The starting design was an 80-residue helical minibinder, modelled against a bacterial DUF5666 domain-containing protein, and it faced that target with its third and fourth helices. All the structures and binding effects described here were predicted by computation, and none was measured.

Target sequence: MSALTADKIRLTRGEQSKVQIEAALVTGQTVYVGSLVSWTTSGRVRAADNATGQQFAGVVEEIVNDTNGSISTATGNAAGTVRARIAYGHEVELDVRTAARTFTNLGKTVFADSDDDVTDATGAGTAAVRVRVGQLKQFTLANRSRAFVLLGVFGSTDAT

Starting binder sequence: SREAREAIRQLARYPAFRSVARELDAFARGLESMSVEQLERQLQRIMRVGRGIRRGDADARRIVRRVRRPLNDYILERLQ

Here is the predicted structure of the unmutated complex.
């Protein structure tokens, strides 16, 4: 399990295709800049993981709170006044779990392992519904532990 | 690398970054000798310092944001 405990600035490319949206955080959920987030059935977002009932929303670029302009983290409240600006449609460098670090996964869909990293269809370790994040585009380190992923755009086959 | 170096130097000259100006100047000079991992750590550090800038100093926050793109793009070039 690898979850963010602080903001993480990620490399990006292809930002001319980026779409930004804004959504309230689920009550009690803490996210950071750089968190992968998913939609819940309430129409709010939470930190992505491999739990059921989620769809990928994007990556957090900013937390918006009308009473505090310098928050480095944010926790959702019942009123829905803590909101995230979320982006997708561009490429973002993400950490890649060991199971997914093969060149045969290039072009395939990868899945959230947490709000910080991605894995293959089997790397989450369960038959539970996994959040599809995007298409694996290019490994950036020799050990393939990081890669650009095209967020919200999927390959025709799943990474394995 | 010229755009990234110049952006870092402009940041180093800004009053809000006085406490780290020498480190930023050294970073600008040594940009080409750093590994991709070191460059990513420096980008993270710059952005973290920028998040600590007072809300009312909008110019300093804007200058920090203007460093991100050139440095990000330089790192992308190094990955090629």
């Amino acid at each position: 399990m690898s979850a963010l405990t602080a903001d993480k600035i990620r490399l990006t490319r292809g930002e001319q295709s980026k779409v930004q949206i804004e959504a309230a955080l689920v009550t009690g959920q803490t996210v950071y800049v750089g968190s992968l987030v998913s939609w819940t059935t309430s129409g709010r977002v939470r930190a992505a993981d491999n739990a059921t009932g989620q769809q990928f929303a994007g990556v957090v670029e900013e937390i918006v709170n009308d009473t505090n302009g310098s928050i480095s983290t944010a926790t959702g409240n019942a009123a829905g006044t803590v909101r995230a600006r979320i982006a997708y449609g561009h490429e973002v460098e993400l950490d890649v779990r060991t199971a997914a670090r093969t060149f045969t996964n290039l072009g395939k869909t990868v899945f959230a392992d947490s709000d910080d990293d991605v894995t293959d269809a089997t790397g989450a370790g369960t038959a539970a519904v996994r959040v599809r994040v995007g298409q694996l585009k290019q490994f950036t380190l020799a050990n393939r532990s990081r890669a650009f992923v095209l967020l919200g755009v999927f390959g025709s086959t799943d990474a394995t | 690398s010229r755009e990234a170096r110049e952006a870092i130097r402009q940041l180093a000259r800004y009053p809000a970054f006085r406490s780290v100006a020498r480190e930023l100047d050294a970073f600008a000079r040594g940009l080409e000798s750093m590994s991709v991992e070191q460059l990513e750590r420096q980008l993270q550090r710059i952005m973290r310092v920028g998040r600590g800038i007072r809300r009312g100093d909008a110019d300093a926050r804007r200058i920090v944001r203007r460093v991100r793109r050139p440095l990000n793009d330089y790192i992308l070039e190094r990955l090629q």

Much of the interface lay along one target loop, from D7 to T12. On the binder's third helix, L43, Q44 and M47 gathered around target I9, with Q44 also hydrogen bonding to its backbone. R51 formed a salt bridge with target D7, while E40 sat between an opposite charge, target R146, and a like one, target E93. In the connecting loop, binder R55 rested against target G69.

On the fourth helix, binder R68 and N72 hydrogen bonded to the backbone of target R10 and T12, respectively, and R69 reached target T12 and E15. N72 and I75 lay against target L11, L76 against target F148, and L79 against target T140. Each mutant was made from the best design so far and compared with it.

The first mutant, R69->A with I75->V, came out behind in the prediction. Alanine could keep neither the arginine's hydrogen bond to target T12 nor its salt bridge with E15. Valine still touched target L11, though with one carbon fewer than isoleucine, and the binder shifted on the target. Either trimming could have loosened the fit.

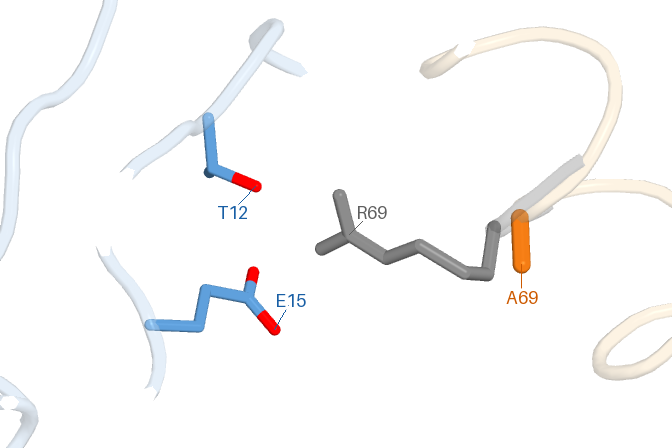
R69->A beside target T12 and E15, with the old side chain in gray, the new one in orange and target residues in blue. Here and below, any dashes link polar atoms that lie close in one sampled model; the text counts only contacts that most of the models share.

M47->Y and L76->P together fell far behind in the prediction, and the model could not place the binder reliably. M47 had fitted against target I9, where tyrosine would be bulkier and less flexible. L76 had covered target F148 from within the fourth helix, and proline, which lacks a backbone amide hydrogen, tends to break helices. Both were plausible causes.

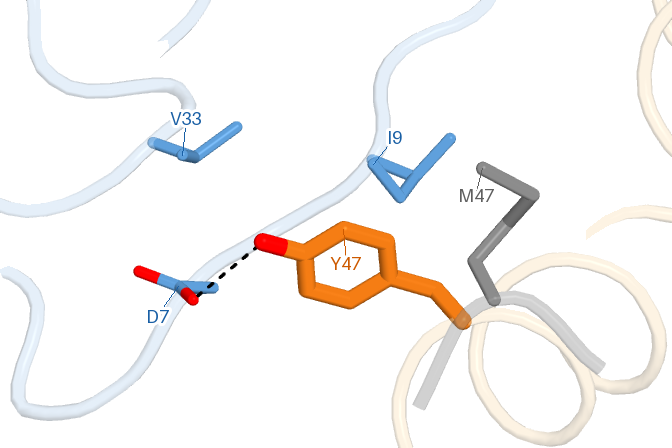
M47->Y with target D7, I9 and V33.

The prediction put the next mutant, R55->Y with L76->F, behind. Position 55 gave up its contact with target G69 and only grazed S70, while F76 lay against target F148 as leucine had. Elsewhere, binder R51 gained contact with target V33, and binder R61 formed a salt bridge with target E62. These contacts did not explain the setback.

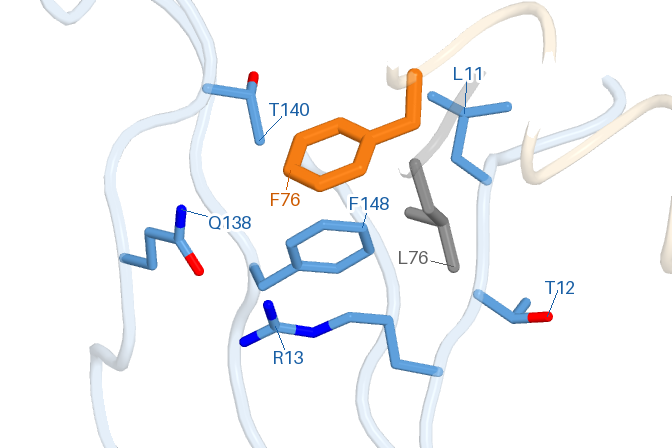
L76->F among target L11, T12, R13, Q138, T140 and F148.

A mutant combining E40->F, I75->M and L79->D came out far behind, with no dependable arrangement predicted for the complex. Phenylalanine removed the charge that had paired with target R146, methionine replaced a branched side chain against target L11, and aspartate put a charge where leucine had met target T140. Burying a carboxylate without a partner is costly, but its share of the damage could not be separated.

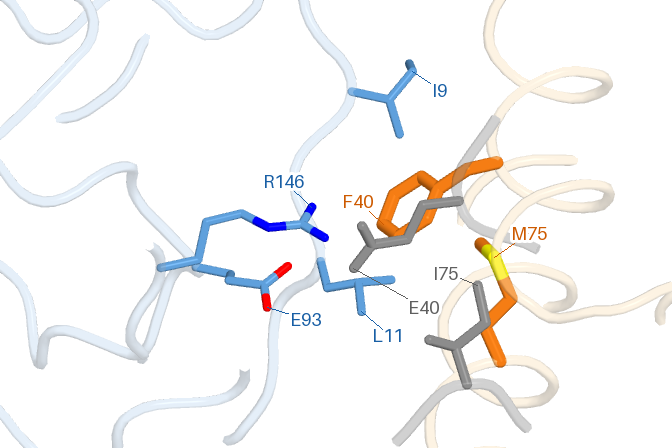
E40->F and I75->M near target I9, L11, E93 and R146.

Q44->R, M47->F and N72->F also landed far behind in the prediction, leaving the binder's position uncertain. All three original residues had touched the target loop, Q44 and M47 at I9 and N72 at L11 and T12. Every replacement was larger, so crowding was a possible cause. Phenylalanine also had no way to make the hydrogen bond from N72 to the target backbone.

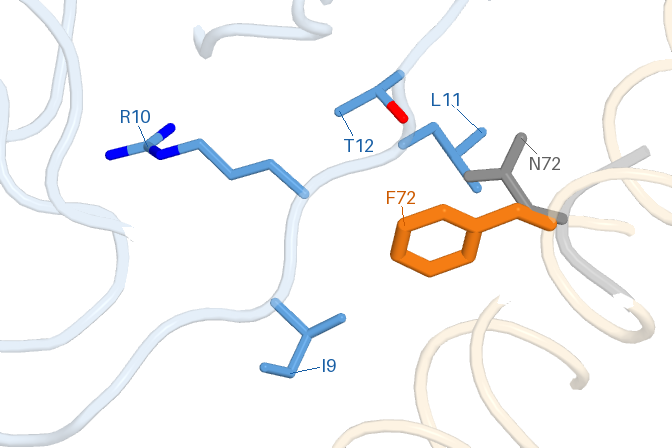
N72->F beside target I9, R10, L11 and T12.

With R68->K and R69->H, the mutant came out about level in the prediction. Lysine exchanged the hydrogen bond to the backbone of target R10 for one to T12, and it leaned on target I9. Histidine found no lasting partner. The salt bridge to target E15 was therefore dispensable in this setting, perhaps because lysine's new contacts compensated. Neither edit was kept.

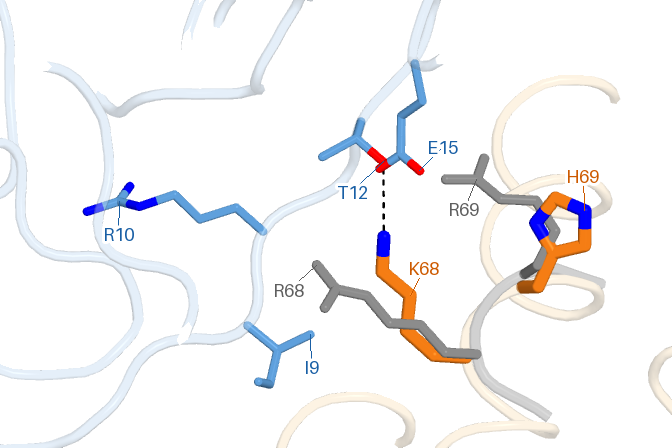
R68->K and R69->H with target I9, R10, T12 and E15.

R51->F paired with L76->I came out ahead in the prediction. Position 51 surrendered its salt bridge to target D7, and the new ring settled against target I9, V33 and S72. Isoleucine kept the contact with target F148 and added L11. Binder R48 also gained a hydrogen bond to the backbone of target D7, and binder R65 a salt bridge with target E62.

An exposed salt bridge competes with water and often contributes little, whereas covering nonpolar side chains such as I9, V33 and L11 is usually favorable. That probably explained the gain, though it could not be assigned to one edit. Both were carried forward in the new best design so far.

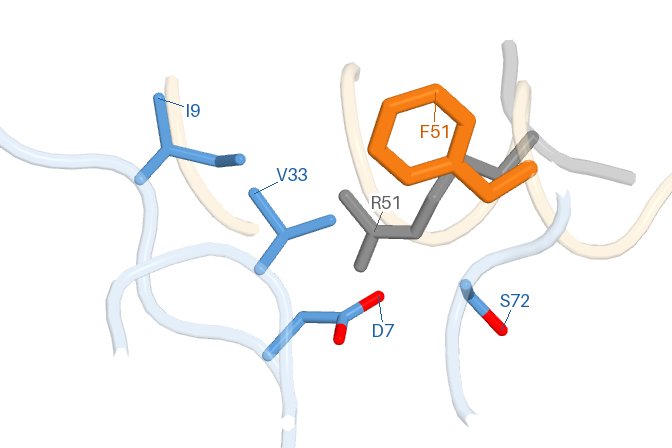
R51->F among target D7, I9, V33 and S72.

A58->S with N72->W dropped far behind in the prediction and yielded no trustworthy model of the complex. A58 had made no lasting contact with the target, which made position 72 the likelier cause. There a small amide had fitted against target L11 and bonded to the backbone of T12, and a large indole was unlikely to reproduce that geometry.

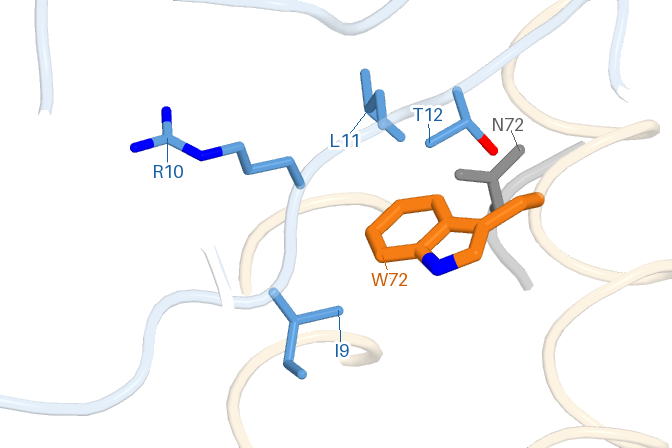
N72->W beside target I9, R10, L11 and T12.

The prediction placed E40->P, F51->L and N72->Q far behind, again without settling where the binder sat. Proline removed the salt bridge to target R146 and risked distorting the third helix. Leucine offered less surface than phenylalanine to target I9, V33 and S72. Glutamine kept the amide of N72 but held it one carbon farther out, possibly too far for the bond to target T12.

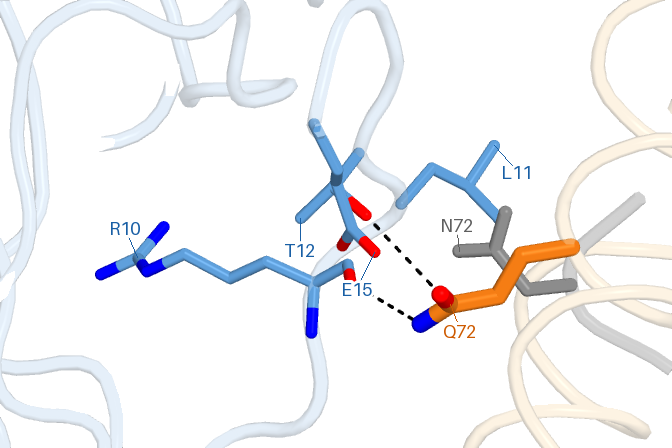
N72->Q with target R10, L11, T12 and E15.

The mutant carrying E40->M, R62->A and I63->Q moved ahead in the prediction. Methionine gave up the salt bridge with target R146, but it ended the like-charge pairing with target E93 and reached the nonpolar side chain of target L11. Positions 62 and 63 had no persistent target contact before or after. This made M40 the most direct explanation, although effects on the binder's own fold remained possible.

The gain came despite the loss of three other polar contacts: binder Q44 and R48 to the backbone of target I9 and D7, and binder R65 to target E62. All three edits joined F51 and I76 in the best design so far.

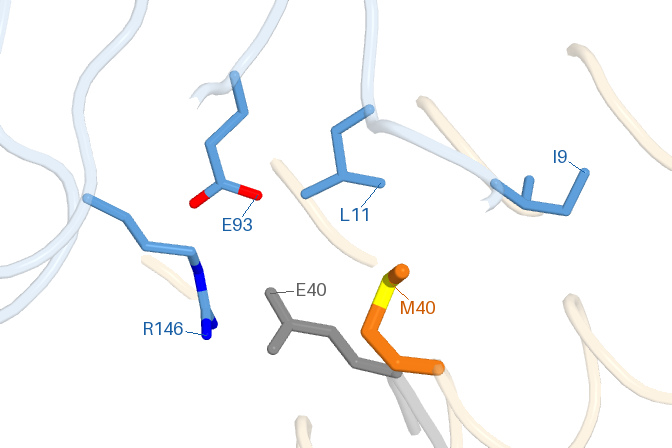
E40->M near target I9, L11, E93 and R146.

F51->S with L79->W came out behind in the prediction. L79 had by now been only brushing the target, and tryptophan made fuller contact with target Q138, T140 and F148, including a hydrogen bond to the backbone of T140. Serine, however, left target I9 and V33 and merely skimmed S70 and S72. The new contacts near the binder's end apparently did not repay the loss of the ring at 51.

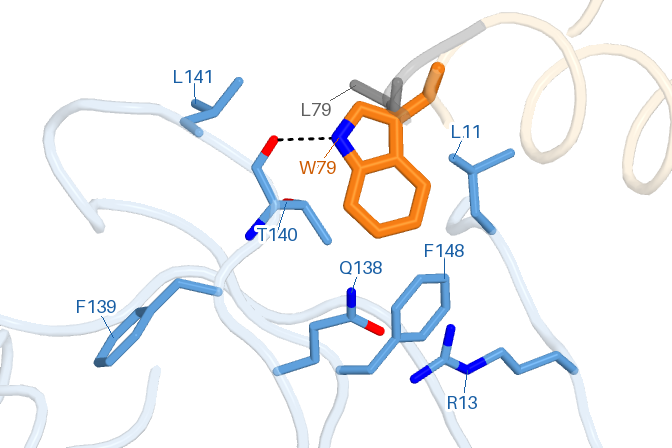
L79->W among target L11, R13, Q138, F139, T140, L141 and F148.

Next, F51->Y and R55->M finished behind in the prediction. Tyrosine still covered target I9 and V33 but touched I71 in place of S72, and binder R61 lost a hydrogen bond it had been making to target S70. Neither arginine nor methionine at 55 held on to the target. The added hydroxyl may have nudged the ring from its preferred seat, though it was not tested alone.

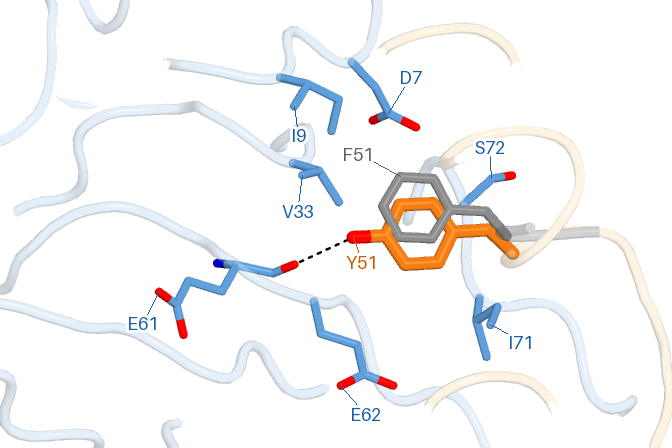
F51->Y with target D7, I9, V33, E61, E62, I71 and S72.

When F51->Y was combined with R48->E and D73->E, the mutant came out far behind in the prediction. This time tyrosine kept target V33 and S72 but lost I9. The faint contacts of binder R48 with target D7 and binder D73 with target T12 disappeared, and a negative charge at 48 may have been unwelcome near D7. Binder Q44 gained hydrogen bonds to the backbone of target D7 and I9, but binder I76 traded target L11 for R13, and binder R69 let go of target E15. The added hydrogen bonds did not appear to offset these losses.

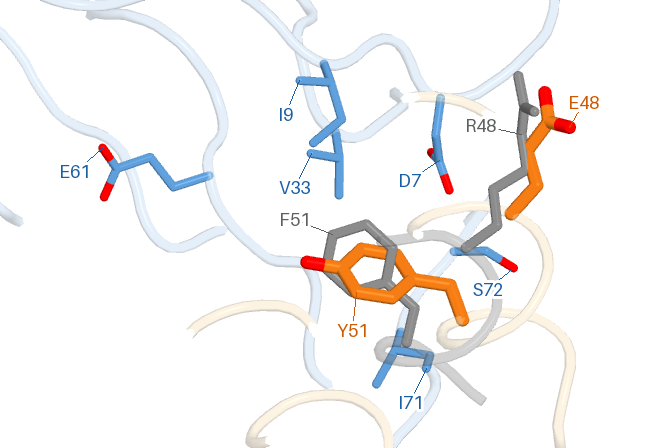
F51->Y and R48->E near target D7, I9, V33, E61, I71 and S72.

F51->T, I76->H and L79->Y trailed far behind in the prediction, and no convincing complex emerged. Threonine was probably too short to span target I9, V33 and S72, and histidine brought a polar ring to the spot where isoleucine had covered target L11 and F148. Tyrosine enlarged a side chain that had made only light contact. Two nonpolar patches were thus disturbed at once.

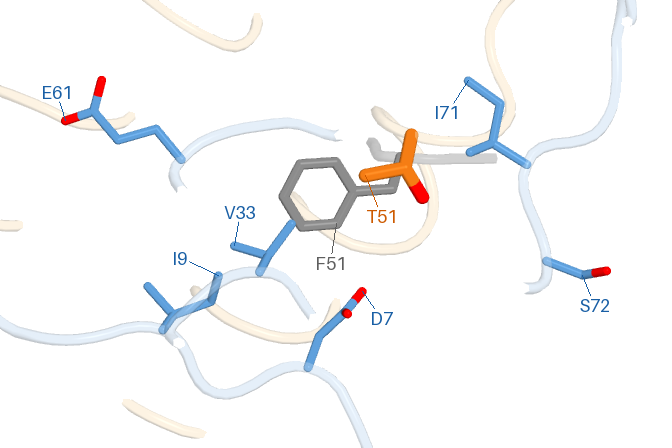
F51->T among target D7, I9, V33, E61, I71 and S72.

For R55->I with R69->Y, the predicted result lay far behind. The binder adopted a different placement, in which I55 brushed target L11, whereas R55 had lacked a stable contact. Tyrosine lost the salt bridge to target E15 and gained nothing lasting. Since histidine at 69 had been tolerated alongside K68, the missing bridge might not have been the whole reason.

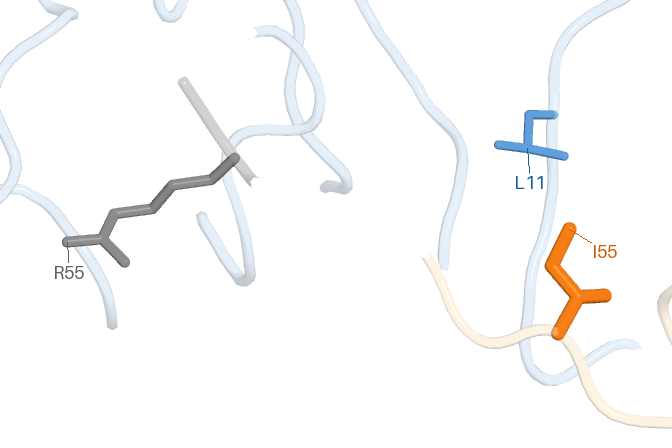
R55->I near target L11, with the old binder laid onto the new placement.

R48->L together with N72->S came out far behind in the prediction. Leucine made closer contact with target D7 than arginine had, but offered no polar partner for that charged residue. Serine lost the hydrogen bond to the backbone of target T12 and scarcely reached L11. Binder F51 also lost target S72, and binder I76 lost target L11. With the larger replacements tried earlier, this suggested that position 72 needed both the length and the amide of asparagine.

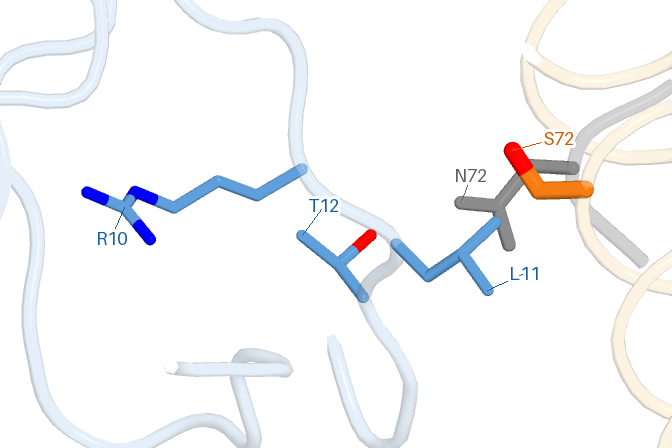
N72->S beside target R10, L11 and T12.

The best design overall carried E40->M, R51->F, R62->A, I63->Q and L76->I. It came out far ahead of the starting design in the prediction, and its interface was modelled with confidence.

Final binder sequence: SREAREAIRQLARYPAFRSVARELDAFARGLESMSVEQLMRQLQRIMRVGFGIRRGDADARAQVRRVRRPLNDYIIERLQ

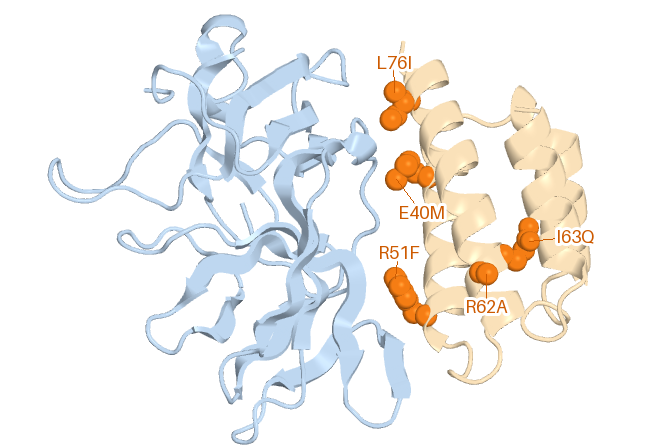
The whole final complex, with the target in pale blue, the binder in pale orange and the side chains that differ from the start as orange spheres.

Against this target, the predictions favored nonpolar cover for the loop residues I9 and L11. Binder L43, Q44, M47 and F51 surrounded target I9, with phenylalanine at 51 extending to target V33 and S72. Binder M40, N72, I75 and I76 surrounded target L11, with isoleucine at 76 also reaching target F148. The preferred polar contacts were asparagine at 72 bonding to the backbone of target T12 and a long basic residue at 68 bonding to the same loop. Binder R69 paired with target E15, and binder R61 with target E62 and S70, although the bridge from 69 could be spared when lysine occupied 68.

The predictions disfavored every mutant that replaced N72, put an aromatic ring at 47, exchanged F51 for a smaller residue or tyrosine, or introduced proline into an interface helix. Because these edits always came with others, they were warnings more than isolated effects. Overall, the models favored well-fitted nonpolar side chains around a preserved backbone hydrogen bond, even at the cost of the salt bridges to target D7 and R146.